Target, a bacterial BrnT family toxin: MHYIHTIDGVKPTFDPKKNAINLRRHKVSLTEGDGVLNDPLALTIEDDTAEGEQRFISIGMNSFGRLMVVVYTHRGENLRFISVRHAEPKERRAYEKGI

Starting antibody Fv (H: heavy, L: light, each numbered sequentially; target residues take no prefix): VH: QVQLQESGPGLVAPSQSLSITCTVSGFSLTDKNVNWVRQPPGKGLEWLGMIWRKGSTNYNSALKSRLSISKDNSKSQVFLKMNSLHTDDTARYYCARQGNLRLDYWGQGTTVTVSS VL: DIVLTQSPASLSASVGETVTITCRASGNILKHLAWYQQKQGKSPQLLVYYASKLADGVPSRFSGSGSGTQYSLKINSLQPDDFGSYYCQHVGNEKTFGGGTKLEIK

Co-folded model of the target and the binder:
Amino acid sequence: MHYIHTIDGVKPTFDPKKNAINLRRHKVSLTEGDGVLNDPLALTIEDDTAEGEQRFISIGMNSFGRLMVVVYTHRGENLRFISVRHAEPKERRAYEKGI
Amino acid sequence: QVQLQESGPGLVAPSQSLSITCTVSGFSLTDKNVNWVRQPPGKGLEWLGMIWRKGSTNYNSALKSRLSISKDNSKSQVFLKMNSLHTDDTARYYCARQGNLRLDYWGQGTTVTVSS
Amino acid sequence: DIVLTQSPASLSASVGETVTITCRASGNILKHLAWYQQKQGKSPQLLVYYASKLADGVPSRFSGSGSGTQYSLKINSLQPDDFGSYYCQHVGNEKTFGGGTKLEIK
């Protein structure tokens, strides 16, 4: 079972079991990644530790004004959130510099 | 100083196999993914596939049954093989290094003509 | 999989003009898009990545923009060296190219 959320034109999907794991591990729901991908100041890189399936890492403000790091991939026309967590101090500094 | 150079057979008969070698320098194949792209004469670019740092591969789904990509990290070489050639496979074949969110370095390409 | 549609397929323009080339994606590609220039008889060269970031050494008269499914490459004040072909690419699992835009001197 998966959910499709439409926030600012982005349609992420995720598995409820993976959301429960993310909540336990990071203390945030995968849904708290919503808005990050529509932040015009978001910093995005390709995950260079990925193998076989491309992944992206974005640092940006979510819909609640919290700075988050999301890991995600494309699945067809949809996005799949893999993990969501709060930004660490180094990541916050990178975001604030805009580079 | 990053360089990629393709070497291939030039002329190949239909139904045979194509083998092209991409020799790289200025970076290690254990650090960067490499992609293959072709361009038929007078036409656009077509992505063929890629090999990941640790050896996983992905292919253009339309061509997957005929493609094989491999590498030898110690020789700094990436290999493209395409089976069951048709005249439509006539093209210039490129290898390109994958940088973050881009193909940042390209070889000069090698032309392969598939003809009787 | 994502399909990229470039427009126009070809155009003619004069030196000094400003042109815009568009790339439409079949689904949201989140700015995971690069632009390449290919001069006659040469290998492609990176111009823009992440929709709007210029590659090193690319003149500032080139600019990329867009988000979601709609992207553009703008070339201000065309120079003689700018004529050639331009390709967008989705930098996803399949690294699909658009069909190309041939920019010719009028």

All structures and changes in binding here come from computation, not measurement.

Does binding survive H:W52->K/H:S56->Y/L:H32->V intact? In CDR-H2, H:W52 lies along the target's A50–Q54 loop and H:S56 hydrogen-bonds to E51. In CDR-L1, L:H32 packs against F56 and Y72 and hydrogen-bonds to H74.

Prediction: No, it weakens. The pose shifts, and although H:K52 bonds to the A50 backbone and H:Y56 to E51, neighbouring bonds to the loop disappear. L:V32 only grazes T44. Losing two rings probably costs too much packing. The starting design remains the template.

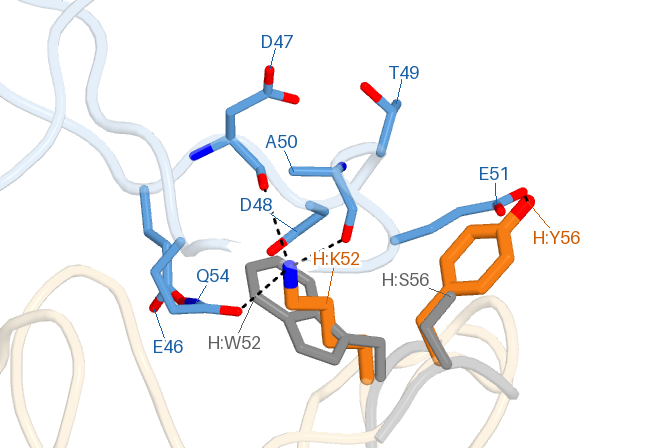
H:W52->K/H:S56->Y near target E46–E51 and Q54, with the old binder laid onto the new pose, old side chains gray, new ones orange and target residues blue. These views use one predicted model apiece and draw its polar contacts as dashes; the discussion ignores those that don't recur across predictions.

After H:N58->H/L:N28->L, how well does this binder bind? H:N58 hydrogen-bonds to the G52 backbone, while L:N28 skims V10 and H74.

Prediction: Probably far less well than before. No reliable pose emerges. Histidine may be unable to reproduce the G52 bond, but either mutation could be responsible.

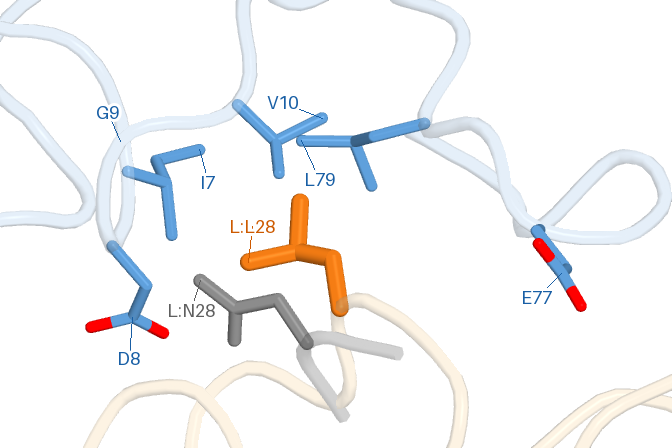
L:N28->L near target I7–V10, E77 and L79.

Is H:S56->N/H:N100->V better, worse or the same as the template? H:S56 holds E51, and H:N100, in CDR-H3, packs on I45 and E46 and bonds to the E46 backbone.

Prediction: Much worse, with no dependable model of the complex. Valine has no side-chain hydrogen-bond donor, and asparagine may crowd the serine's place by the loop.

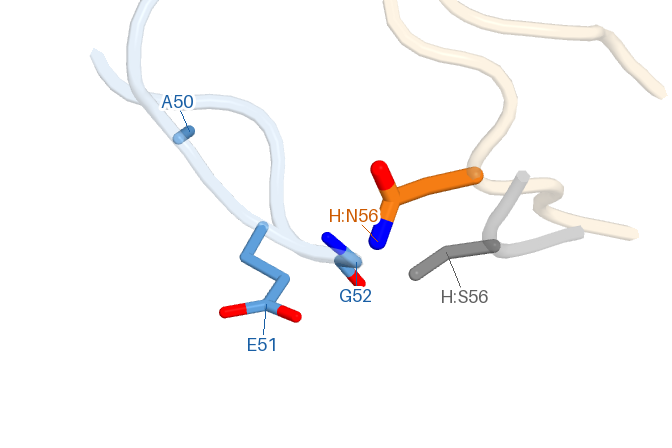
H:S56->N beside target A50, E51 and G52.

Should H:N33->R/L:K53->R bind worse than the template? Neither H:N33, in CDR-H1, nor L:K53, in CDR-L2, touches the target steadily.

Prediction: No, it should bind better. H:R33 forms a salt bridge with E46, L:R53 just brushes T44, and L:N28 gains a bond to the I7 backbone. A long, positive side chain reaching an acidic strand is the likeliest explanation. Both mutations enter the template.

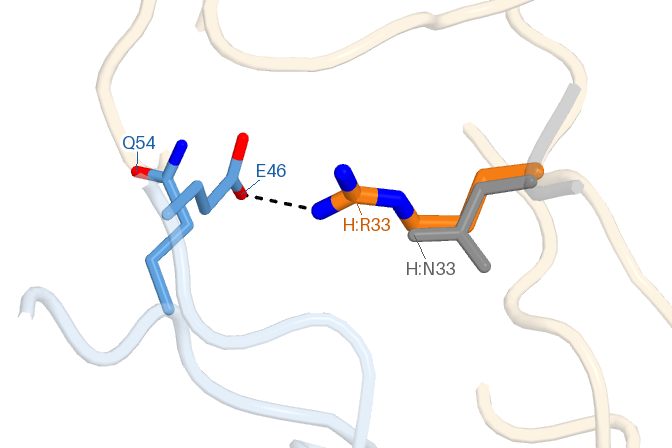
H:N33->R with target E46 and Q54.

What's the binding verdict on H:S56->I/L:N28->K/L:Y50->N? H:S56 bonds to E51, L:N28 bonds to the I7 backbone and packs on V10, and L:Y50 in CDR-L2 packs against and bonds to T44.

Prediction: Unfavorable, with weaker binding. H:I56 rests on E51 and G52, and L:K28 on G9 and V10, without hydrogen bonds, while L:N50 hardly reaches T44. A new salt bridge from H:R53 to E51 apparently cannot make up for those losses.

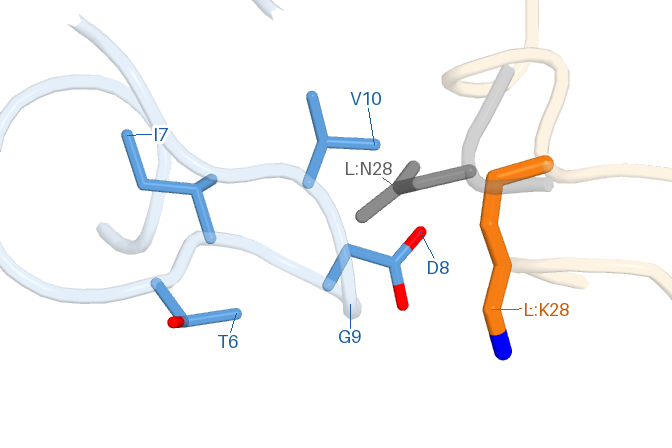
L:N28->K beside target T6–V10.

Does binding survive H:K54->N/L:Y50->E intact? H:K54 lies against E51 and bonds to it through its own backbone, and L:Y50 holds T44.

Prediction: No, it weakens. H:N54 still touches E51, but positions H:54 to H:56 lose their hydrogen bonds to it, and L:E50 scarcely meets T44. Both mutations also make the binder more negative, which plausibly suits this acidic surface poorly.

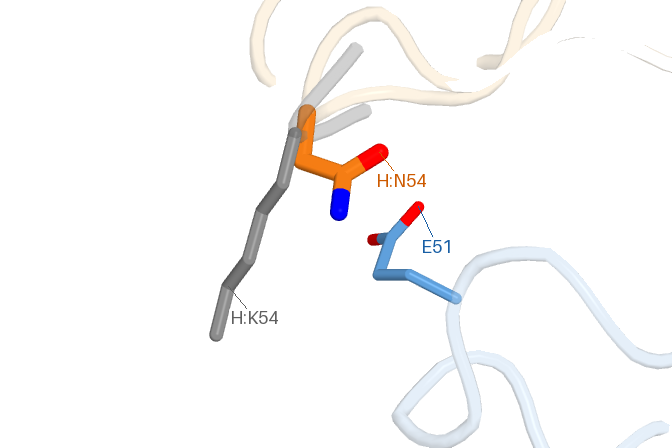
H:K54->N beside target E51.

After H:W52->Y/L:G92->A, how well does this binder bind? H:W52 packs along A50–Q54, and L:G92 in CDR-L3 makes only glancing contact with Q54.

Prediction: Probably better than before. H:Y52 keeps most of the packing and adds bonds to the E53 and Q54 backbone, while the L:A92 methyl settles against F56 and H74. H:R53 gains a salt bridge with D48, though a few hydrogen bonds elsewhere go. The hydroxyl and the methyl may each help, and both join the template.

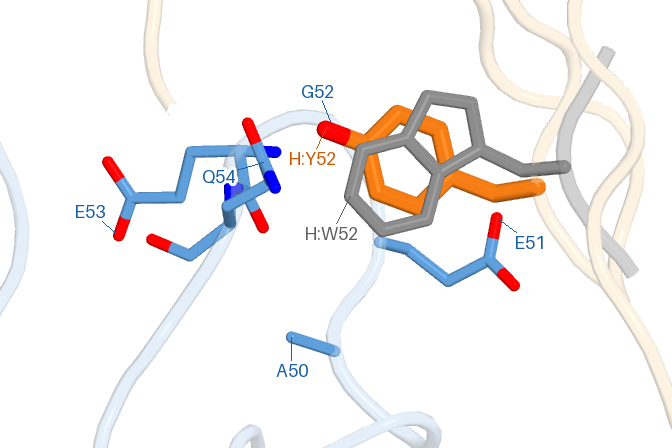
H:W52->Y along target A50–Q54.

Is H:Y52->W/L:N28->F better, worse or the same as the template? H:Y52 packs on the loop and bonds to its backbone, and L:N28 rests on V10.

Prediction: Worse. L:F28 spreads over D8, G9 and V10, but tryptophan gives up the E53 and Q54 bonds, and the H:R53–D48 salt bridge vanishes. Extra ring surface seems a poor exchange for those polar contacts here, though the two mutations cannot be separated.

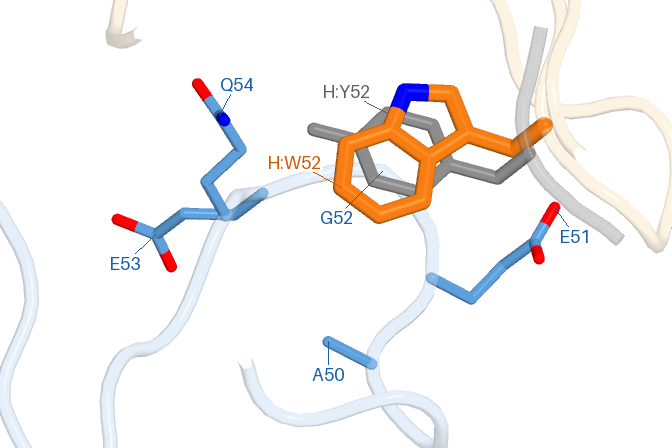
H:Y52->W along target A50–Q54.

Should H:R33->S/H:Y52->W/L:L30->F bind worse than the template? H:R33 pairs with E46 and touches D48, H:Y52 bonds to the loop, and L:L30 in CDR-L1 sits against V10, L37, Y72 and L79.

Prediction: No, about the same. H:S33 has no steady contact, H:W52 again lacks the backbone bonds, and L:F30 packs on V10, L37 and L79. Phenylalanine may offset the losses in this hydrophobic patch, but the contacts do not clearly explain the tie. The template stays.

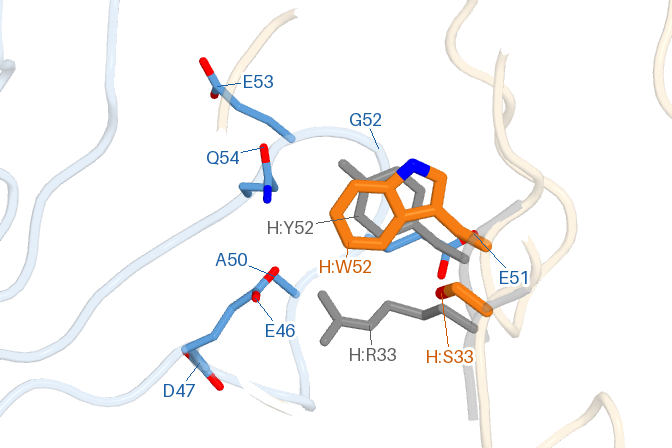
H:Y52->W/H:R33->S near target E46, D47 and A50–Q54.

What's the binding verdict on L:V91->A/L:A92->S? L:V91 bonds to Q54 through its backbone, and L:A92 packs on F56 and H74.

Prediction: Indifferent, with no real change. L:S92 keeps the packing and bonds to H74, but L:H32 loses its own H74 bond, and positions L:91 and L:93 lose theirs to Q54. Gains and losses appear to cancel, and neither mutation is kept.

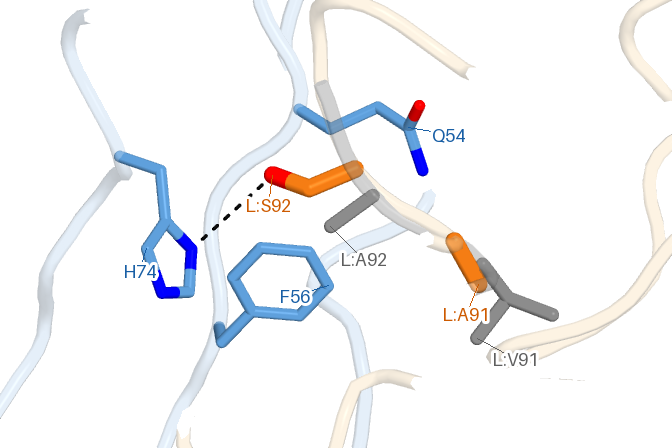
L:V91->A/L:A92->S with target Q54, F56 and H74.

Does binding survive H:R33->E/H:N100->R/L:R53->L intact? H:R33 pairs with E46, H:N100 fits against I45 and E46, and L:R53 brushes T44.

Prediction: No, it weakens greatly, and the pose becomes uncertain. Glutamate at H:33 would face the like charges of E46 and D48, and arginine may be too long for the asparagine's place on the strand.

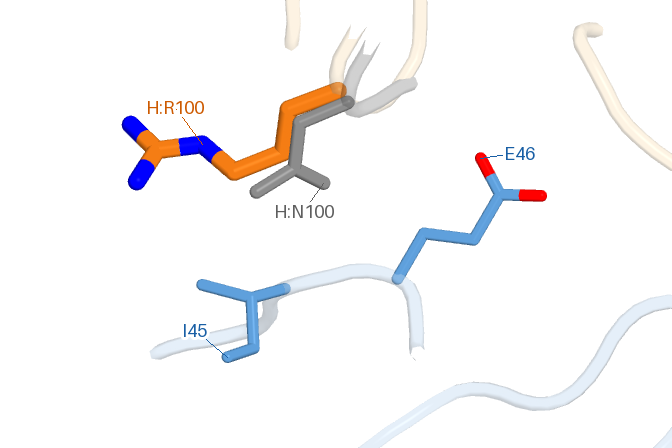
H:N100->R near target I45 and E46, with the variant laid onto the template's pose.

After H:R33->I/H:S56->G, how well does this binder bind? H:R33 contacts E46 and D48, and H:S56 bonds to E51 and the G52 backbone.

Prediction: Probably far less well than before, with no trustworthy pose. Isoleucine cannot form the salt bridge, and glycine lacks the hydroxyl. Since an earlier design tolerated serine at H:33, the lost charge is unlikely to be the whole reason.

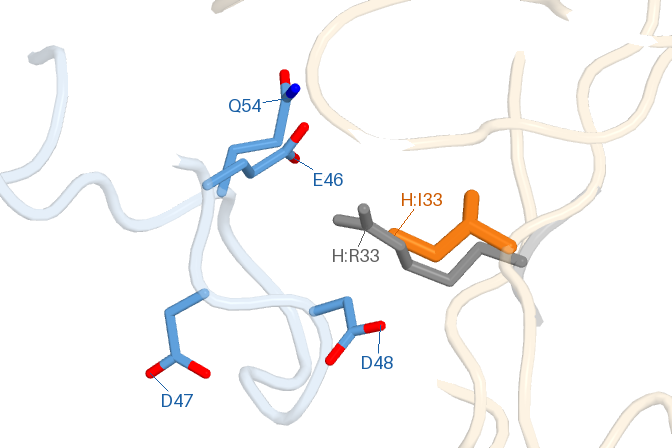
H:R33->I near target E46, D47, D48 and Q54, with the variant laid onto the template's pose.

Is H:L101->G/L:L30->F/L:N93->S better, worse or the same as the template? H:L101 packs on E46 and F56 and bonds to E46 through its backbone. L:L30 touches V10, L37, Y72 and L79, while L:N93 has a backbone bond to Q54 and packs on H74.

Prediction: Better. H:G101 keeps the backbone bond, L:F30 packs on I7, L37 and L79, and L:S93 makes only faint contacts. H:R33 adds bonds to the D47 and A50 backbone, and L:Y50 loses its T44 bond but reaches I45. The larger ring may fill the hydrophobic patch while glycine lets its neighbours settle closer. All three enter the template, with no single one earning the credit.

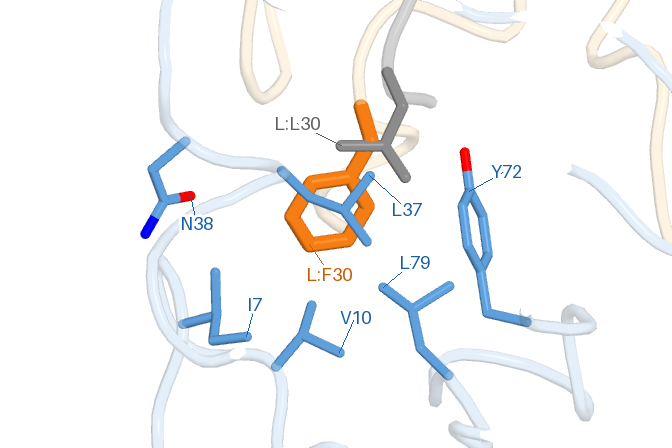
L:L30->F among target I7, V10, L37, N38, Y72 and L79.

Should H:R33->K/L:Y50->T bind worse than the template? H:R33 pairs with E46, touches D48 and bonds to the D47 and A50 backbone. L:Y50 covers T44 and I45 and bonds to the E46 backbone.

Prediction: Yes, worse. H:K33 keeps the salt bridge but not the backbone bonds, L:T50 only grazes T44, and H:R53 loses its salt bridge with D48. Lysine probably cannot match arginine's spread of donors, nor threonine the reach of tyrosine.

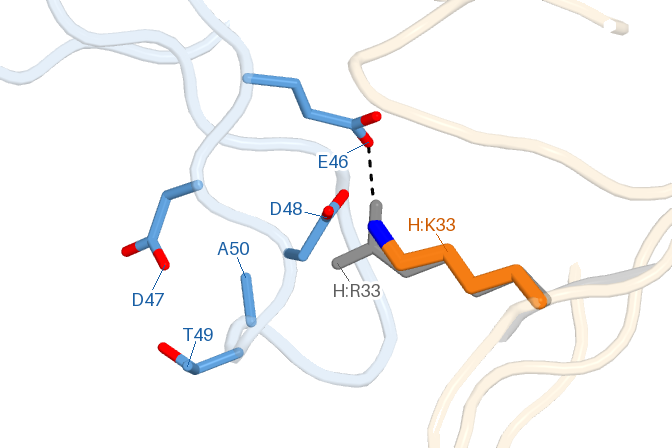
H:R33->K beside target E46–A50.

What's the binding verdict on H:R33->L/H:S56->P? H:R33 holds E46, D47, D48 and A50, and H:S56 bonds to E51 and G52.

Prediction: Unfavorable, with much weaker binding and no credible pose. Leucine offers the acidic residues no partner, and proline lacks both a hydroxyl and a backbone NH, so two anchors probably fail together.

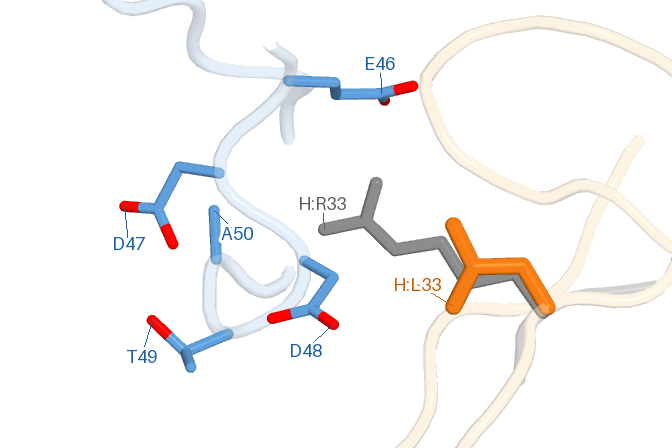
H:R33->L near target E46–A50, with the variant laid onto the template's pose.

The best design carries H:N33->R/H:W52->Y/H:L101->G/L:L30->F/L:K53->R/L:G92->A/L:N93->S. It has a confidently modelled interface and is predicted to bind far better than the start.

Its sequence: VH: QVQLQESGPGLVAPSQSLSITCTVSGFSLTDKRVNWVRQPPGKGLEWLGMIYRKGSTNYNSALKSRLSISKDNSKSQVFLKMNSLHTDDTARYYCARQGNGRLDYWGQGTTVTVSS VL: DIVLTQSPASLSASVGETVTITCRASGNIFKHLAWYQQKQGKSPQLLVYYASRLADGVPSRFSGSGSGTQYSLKINSLQPDDFGSYYCQHVASEKTFGGGTKLEIK

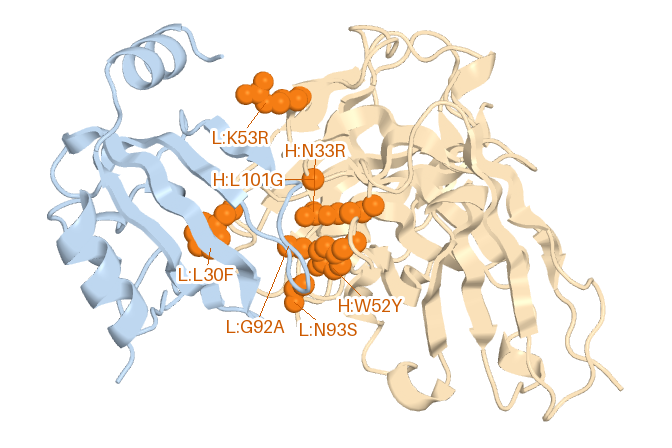
The final complex, with the target pale blue, the binder pale orange and side chains that differ from the start as orange spheres.

What does this target want from a binder? Along the acidic E46–Q54 stretch, the predictions favor positive charge and hydrogen bonds: arginine at H:33 for E46 and the nearby backbone, arginine at H:53 for D48, and tyrosine at H:52 along the loop. H:K54, H:S56 and H:N58 hold E51 and G52, while H:Q98, H:N100 and the backbone of H:101 hold E46.

On the light chain, they favor rings and close packing: phenylalanine at L:30 against I7, L37 and L79, histidine at L:32 against F56, Y72 and H74, tyrosine at L:50 over T44 and I45, and a small side chain at L:92.

They disfavor acidic or aliphatic residues at H:33, smaller side chains at L:50, and replacing H:S56, H:N100 or L:N28. Every design with such a change is predicted to bind worse, though each carries several mutations, so the evidence for any one position is shared.